# Shaping a nanobody against a CENP-V/GFA domain

The target, from a CENP-V/GFA domain-containing protein: MSKTYSGSCHCGLIKFEVLADIDHLRECNCSICIRRGALNFRVPAENLTVLTPLENAVLYQWGSETAEDYFCPKCGILPFRKPSQLTKAEIEAGKIPFTGWAVNARCLSGLNISQIPIVKIDGASL

The starting nanobody: EVQLVESGGGLVQPGGSLTLSCAASGFTIRIRVVAWYRQAPGKKRELVAGIKIEGNTHYMDSVKGRFTISRDNAKNSVYLQMNSLRAEDTAVYYCATKKDGSDDVGDESRFDLWGQGTLVTVSS

Predicted starting complex, target first:
């Protein structure tokens, strides 16, 4: 059952709400995710509402620069990101695109992460 | 203890339909990437369709519009609805899953759990 969660970075400069049925969390081993310790879940773009101006966050990009990582410049927390866009060749090879937000569940209020199954994502092999 | 079991294969005339089932036991299919692969005699095993954790699907071009992959979480099962069957669809059909939750259904080597296969024969 979908529920509305409140979320923020640590200092409150970035605040948001997300509508989701959180029945699993994604733990990616790619270089950025492992360093941030993020446990993400994915939502359609319309299910995340950023309550503070998005420009309060700093945008970080690297590599192909199709992923958008938003972090708080004051406290350093990454509350959400948009995953990388796929090339046409990757889609033809059987990679399934995603357009929406990956939200860091560690930033949500009232969520007991220890009760939620974790799915490992091998992002480092890309 | 952990296994996938396919069923629903059989003999069908061209233009006919079949529904393949893939029942999971020992784990929850809801949080798994699942794919159907097929292997015709003398051919390499090839991706047919895949479904990611969020429910988005991928189909090989030759089956798009004819086949539909779906997941029933209550029955812990994945299905392949095959319509407008052709002789070239004759193959052993396998369902497969992987522990890795990445959205890549096209890399056969990443799939670590396979069913035994179910034979589909399309013949007049």
């Amino acid at each position: 059952m979908s529920k509305t969660y409140s979320g923020s970075c640590h200092c409150g400069l970035i605040k948001f709400e997300v509508l989701a049925d959180i029945d699993h969390l994604r733990e990616c081993n790619c270089s950025i995710c492992i360093r941030r310790g993020a446990l993400n879940f994915r939502v359609p773009a319309e299910n995340l509402t950023v309550l503070t101006p998005l420009e309060n966050a700093v945008l970080y990009q690297w590599g192909s620069e199709t992923a958008e990582d938003y972090f708080c410049p004051k406290c350093g927390i990454l509350p959400f990101r948009k995953p990388s866009q796929l090339t046409k060749a990757e889609i033809e090879a059987g990679k399934i695109p995603f357009t929406g937000w990956a939200v860091n569940a560690r930033c949500l209020s009232g969520l007991n992460i220890s009760q939620i199954p974790i799915v490992k994502i091998d992002g480092a092999s890309l | 203890e952990v296994q996938l079991v396919e069923s629903g294969g059989g003999l069908v005339q061209p233009g006919g339909s079949l529904t393949l089932s893939c029942a999971a036991s020992g784990f929850t299919i809801r949080i798994r990437v699942v794919a159907w692969y097929r292997q015709a005699p003398g051919k390499k095993r090839e991706l047919v369709a895949g479904i990611k954790i969020e429910g988005n699907t991928h189909y090989m071009d030759s089956v798009k519009g004819r086949f539909t992959i779906s997941r029933d979480n209550a029955k812990n099962s994945v299905y392949l609805q095959m319509n407008s069957l052709r002789a070239e669809d004759t193959a052993v059909y396998y369902c497969a899953t992987k522990k890795d939750g990445s959205d890549d259904v096209g890399d056969e080597s990443r799939f670590d759990l396979w069913g035994q296969g179910t034979l589909v024969t399309v013949s007049s």

Residues are numbered sequentially along each chain, without an antibody numbering scheme. The site on the target has three parts: a charged patch of D23, H24, R26 and R42, a helix and loop spanning I91 to F98, and a stretch from P117 to S125 that includes a short strand.

At the charged patch, the binder's R30 (CDR1) pairs with D23, its E54 (CDR2) with R26, and its D103 (CDR3) with R42. CDR2 and CDR3 both lie against the target's loop, and CDR3 also hydrogen-bonds to the strand.

All structures and binding outcomes here are computed predictions, and none has been measured.

## 1. H58Y/R110K

How does H58Y/R110K alter the interaction with the target? The predicted interaction is enhanced.

In CDR2, tyrosine keeps histidine's packing against target G94 and I96 and adds a hydrogen bond to the backbone of E92. In CDR3, lysine preserves the salt bridge to target D122. Binder E54 also gains a salt bridge to target R42. Neither substitution can be credited alone, and both enter the baseline, the best design so far.

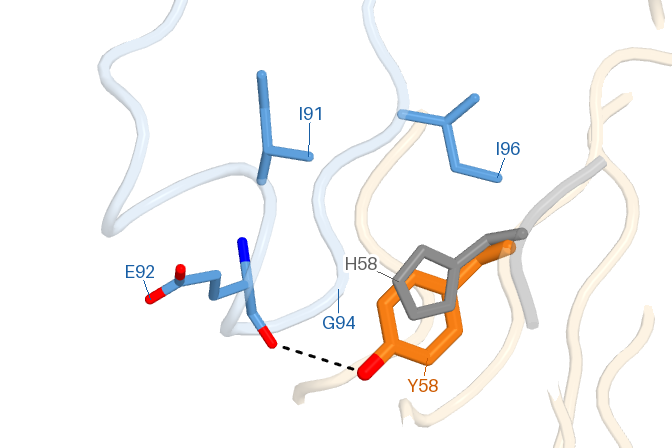
H58Y beside target I91, E92, G94 and I96, with the old side chain gray, the new one orange and target residues blue. Here and below, any dashes link polar atoms that lie close in one sampled model; only those that persist from model to model count as bonds in the text.

## 2. Y58H/S102N

Is Y58H/S102N likely to make the binder stickier? No, it is predicted to be far less sticky.

The pair removes the tyrosine bonded to target E92 and enlarges a CDR3 serine that only grazes target I121. The variant cannot be placed reliably, so its contacts offer no explanation.

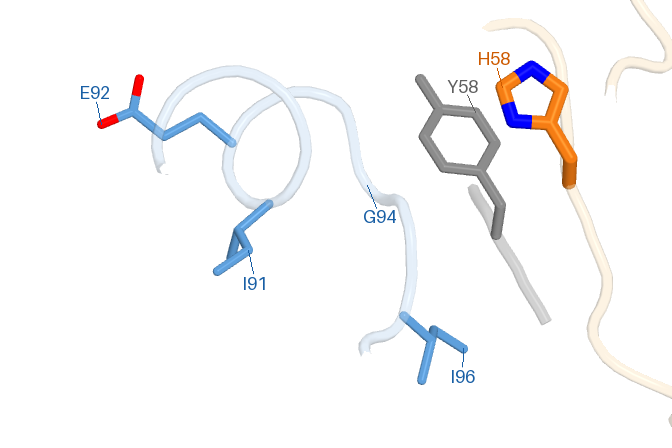
Y58H beside target I91, E92, G94 and I96.

## 3. K110T

Is the K110T variant going to bind worse? Yes, predicted binding is worse.

Short, neutral threonine loses lysine's salt bridge to target D122 and finds no lasting contact. The bridge from binder E54 to target R42 disappears too. Losing these charge pairs plausibly explains the decline.

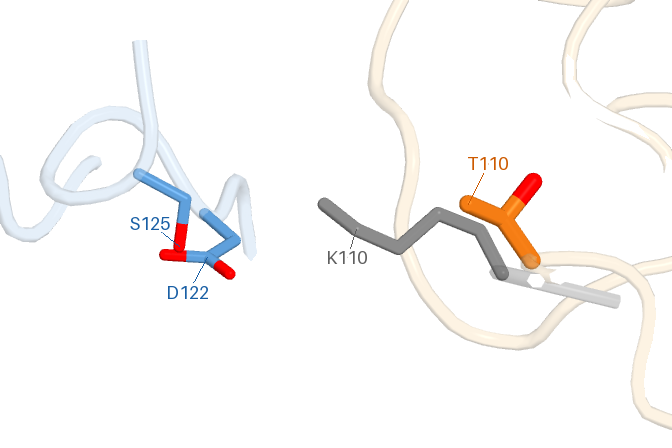
K110T beside target D122 and S125.

## 4. D104S/K110L

How does D104S/K110L fare against the baseline? It fares far worse in the prediction.

In CDR3, D104 rests against target K95, while K110 pairs with target D122. Leucine cannot form that salt bridge, which may contribute, but the new arrangement is uncertain and the two effects cannot be separated.

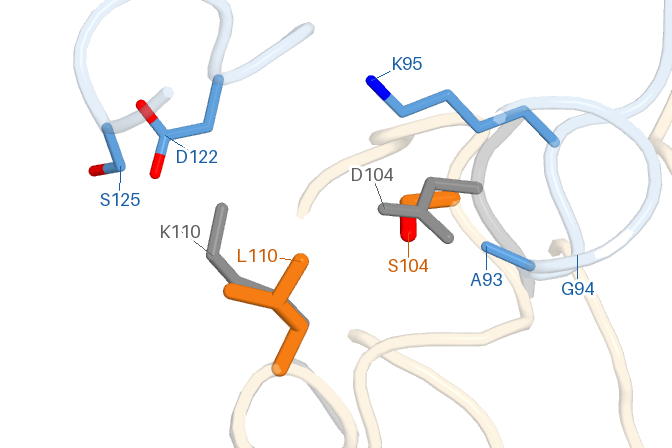
D104S/K110L laid onto the baseline pose, with target A93, G94, K95, D122 and S125.

## 5. D100R

What does D100R do to the interaction? The modelled interaction is greatly diminished.

This CDR3 aspartate sits against target D122 and hydrogen-bonds to its backbone. Arginine is much longer and donates hydrogen bonds where aspartate accepts them, so it probably cannot fill that role. No dependable binding arrangement emerges.

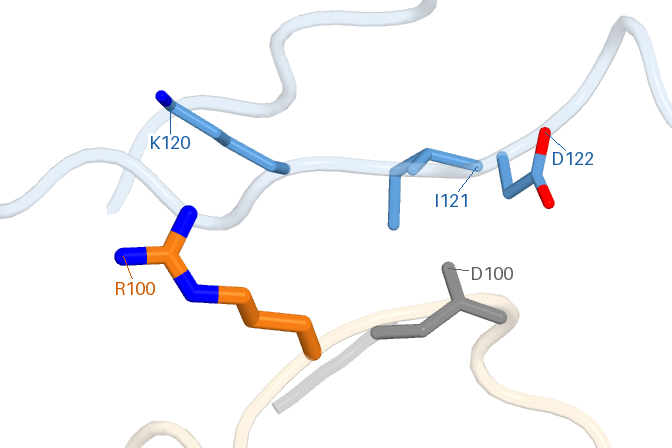
D100R beside target K120, I121 and D122.

## 6. Y58R

Is Y58R likely to give a stickier binder? No, it is expected to be much less sticky.

A flexible, positive side chain replaces the ring lying on target G94 and I96. That surface may prefer a ring, though the variant's position is too uncertain to show what arginine does.

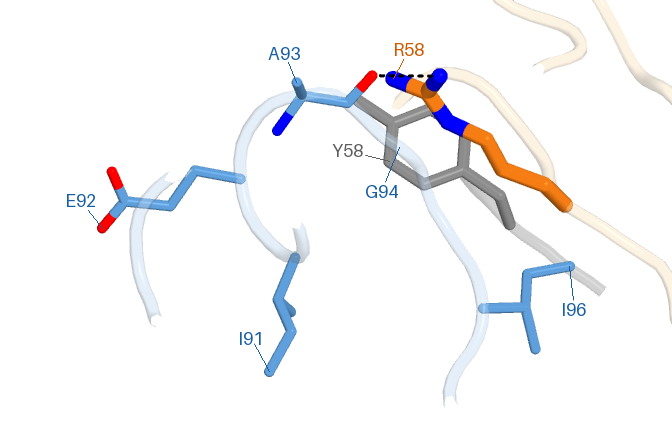
Y58R beside target I91, E92, A93, G94 and I96.

## 7. R30S/D100P

Will R30S/D100P bind the target worse? Yes, far worse, according to the prediction.

Serine gives up the charge that pairs CDR1 with target D23. Proline lacks aspartate's means of bonding to the target's D122 backbone and also constrains CDR3. Either could matter, and there is no trustworthy structure to decide between them.

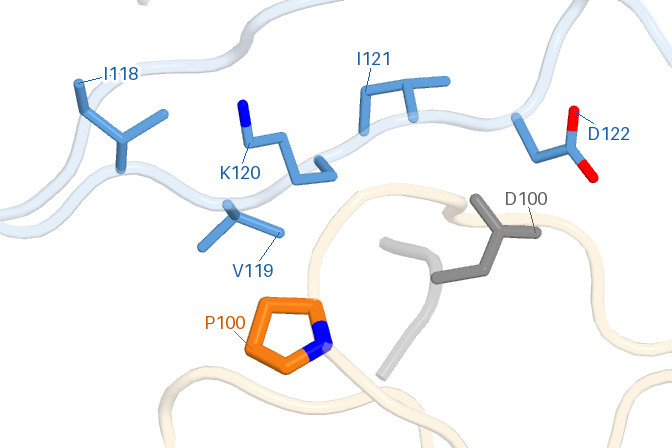
D100P laid onto the baseline pose, with target I118, V119, K120, I121 and D122.

## 8. D104Y

How does D104Y compare with the baseline? It is predicted to fare better.

Aspartate touches target K95, whereas tyrosine covers both G94 and K95. A broad ring plausibly suits the backbone that glycine leaves exposed and the hydrocarbon stem of lysine. The gain comes even though binder Y58 loses its hydrogen bond to target E92. D104Y joins the baseline.

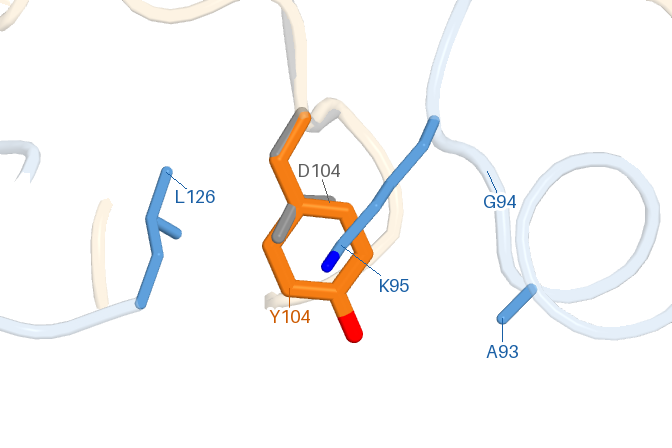
D104Y beside target A93, G94, K95 and L126.

## 9. D100T

How does D100T change the interaction? The computed interaction is sharply diminished.

Threonine is small and polar, yet the variant has no reliable placement. Its branched shape and neutral hydroxyl may be poor replacements for aspartate's carboxylate at the backbone of target D122.

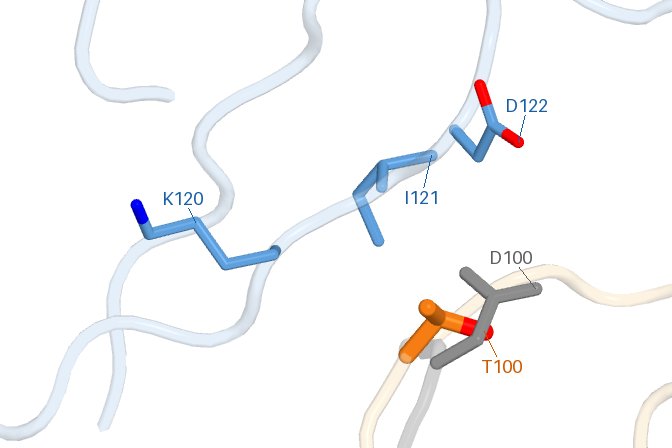
D100T beside target K120, I121 and D122.

## 10. D100P

Is D100P alone likely to make the binder stickier? No, the prediction is for far weaker binding.

Again the model does not settle on a convincing complex. With binder R30 intact, proline by itself is enough for a large decline, consistent with a need for aspartate's hydrogen bond to target D122.

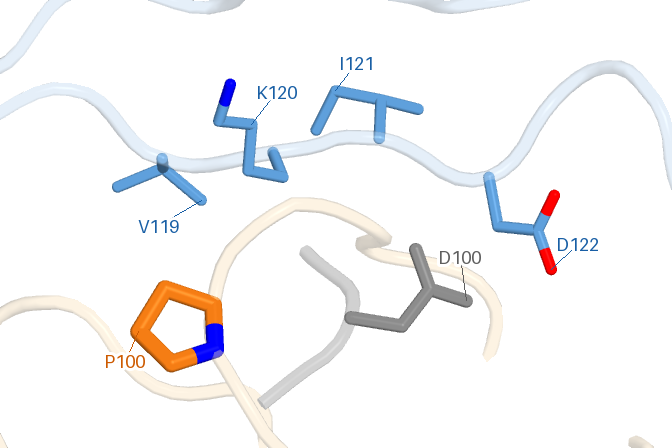
D100P laid onto the baseline pose, with target V119, K120, I121 and D122.

## 11. K52N

Is the K52N variant going to bind worse? No, it is predicted to bind far better.

This CDR2 lysine touches target I96 and hydrogen-bonds to the backbone of P97, but it holds a positive charge near target R42. Neutral asparagine keeps the I96 contact, and relief from repulsion is the likely benefit. That apparently outweighs losing both the P97 bond and binder Y58's contact with I96. K52N is carried forward.

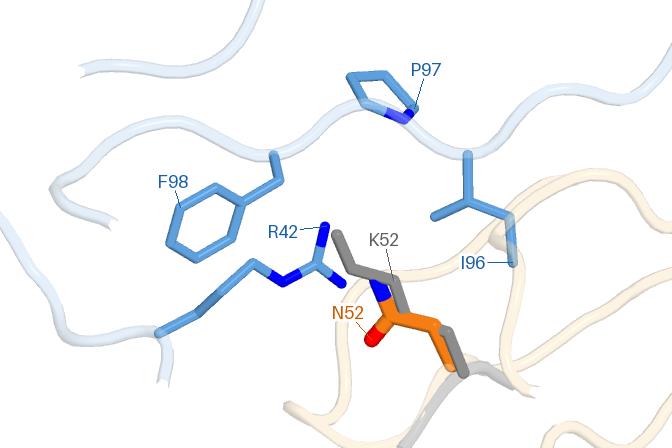
K52N beside target R42, I96, P97 and F98.

## 12. R30G/D100R

How does R30G/D100R fare beside the baseline? It fares far worse in the model.

Glycine loses the salt bridge to target D23. Arginine lies against target K120 and D122 but lacks aspartate's hydrogen bond. Elsewhere, binder E54 gains a hydrogen bond to target H24 and binder D103 a salt bridge to target R26, while binder I31 and D103 lose packing against H24 and I96, respectively. The new contacts seem unable to offset the combined losses.

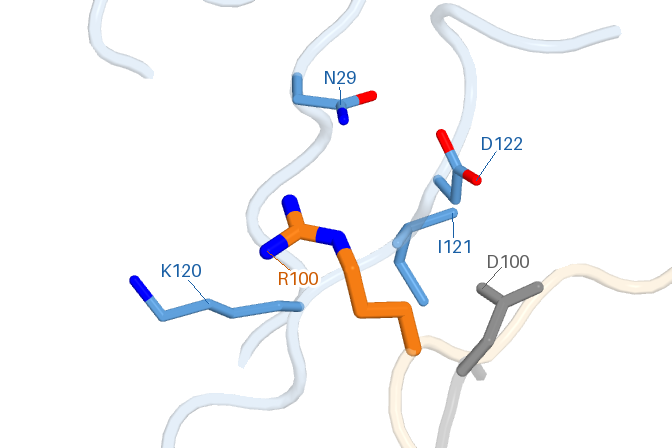
D100R beside target N29, K120, I121 and D122.

## 13. Y58R/Y104G

How does Y58R/Y104G affect the interaction? The predicted interaction is greatly diminished.

Glycine at 104 hardly reaches target G94 and K95, which tyrosine covers. Arginine at 58 keeps the G94 contact, adds packing against target I91 and I96, and bonds to the I91 backbone. Lost packing at 104 may contribute, but Y58R is also unfavorable alone in trial 6, for reasons these contacts do not reveal.

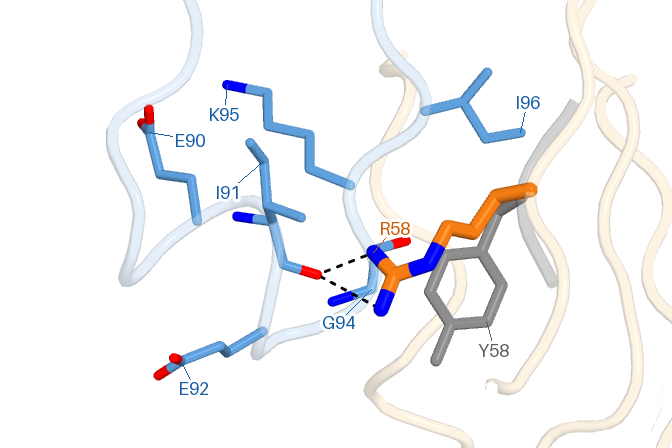
Y58R beside target E90, I91, E92, G94, K95 and I96.

## 14. Y58H

Is Y58H alone likely to make the binder stickier? No, predicted binding is about unchanged.

Histidine keeps the contact with target G94, touches I91 and hydrogen-bonds to its backbone. Either ring appears to serve here. This casts suspicion on S102N in trial 2, although the baseline has since changed. Tyrosine stays.

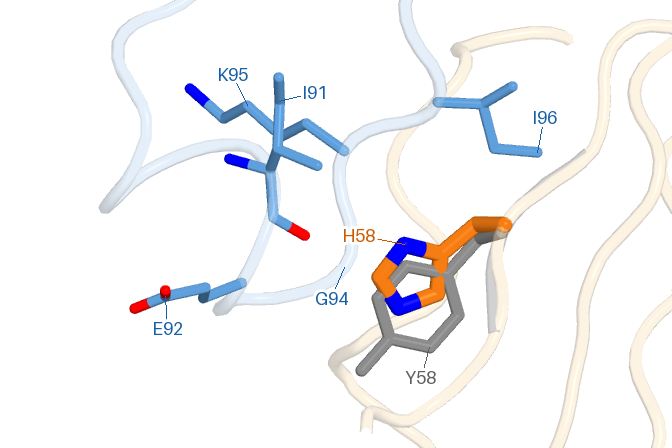
Y58H beside target I91, E92, G94, K95 and I96.

## 15. E54Q

Will the E54Q variant bind worse? Yes, it is expected to.

Glutamate forms salt bridges with target R26 and R42. Glutamine, similar in shape but neutral, still rests against R42 and hydrogen-bonds to it, yet loses both bridges. The negative charge therefore seems to matter, and the baseline keeps E54.

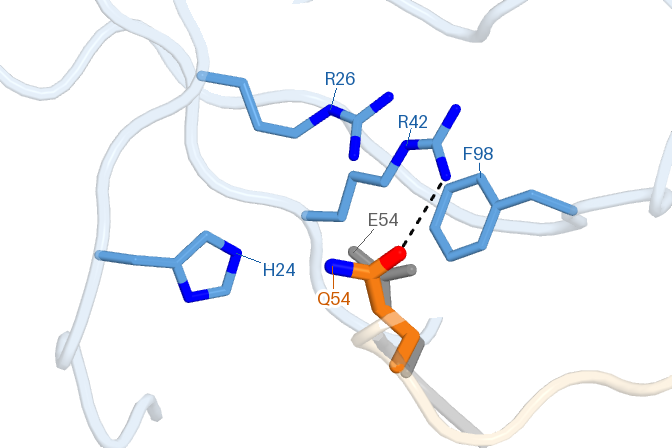
E54Q beside target H24, R26, R42 and F98.

## The resulting design

The best design carries K52N/H58Y/D104Y/R110K and is predicted to bind far better than the start, with a confidently modelled interface.

Its sequence: EVQLVESGGGLVQPGGSLTLSCAASGFTIRIRVVAWYRQAPGKKRELVAGINIEGNTYYMDSVKGRFTISRDNAKNSVYLQMNSLRAEDTAVYYCATKKDGSDYVGDESKFDLWGQGTLVTVSS

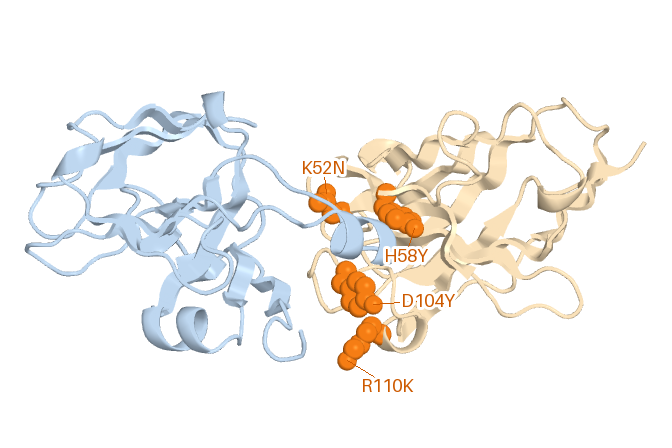
The final complex, with the target pale blue, the binder pale orange and the side chains that differ from the start as orange spheres.

## What this target wants

At the charged patch, the predictions favor complementary charges: acidic binder E54 and D103 facing the target's arginines, and neutral asparagine over lysine at 52. Binder R30 pairs with target D23, though its contribution is never isolated, and binder I31 and I53 pack against target H24.

Along the target's G94 to I96 loop, they favor rings: tyrosine at binder 104, and tyrosine or histidine at 58. Backbone hydrogen bonds from binder G101, D103 and V105 tie CDR3 to the strand and loop.

Near target D122, they strongly favor aspartate at binder 100. Lysine at 110 is preferred to threonine, although its salt bridge is absent from the final model.

The predictions argue against replacing D100, neutralizing E54, placing arginine at 58 or bringing positive charge close to target R42.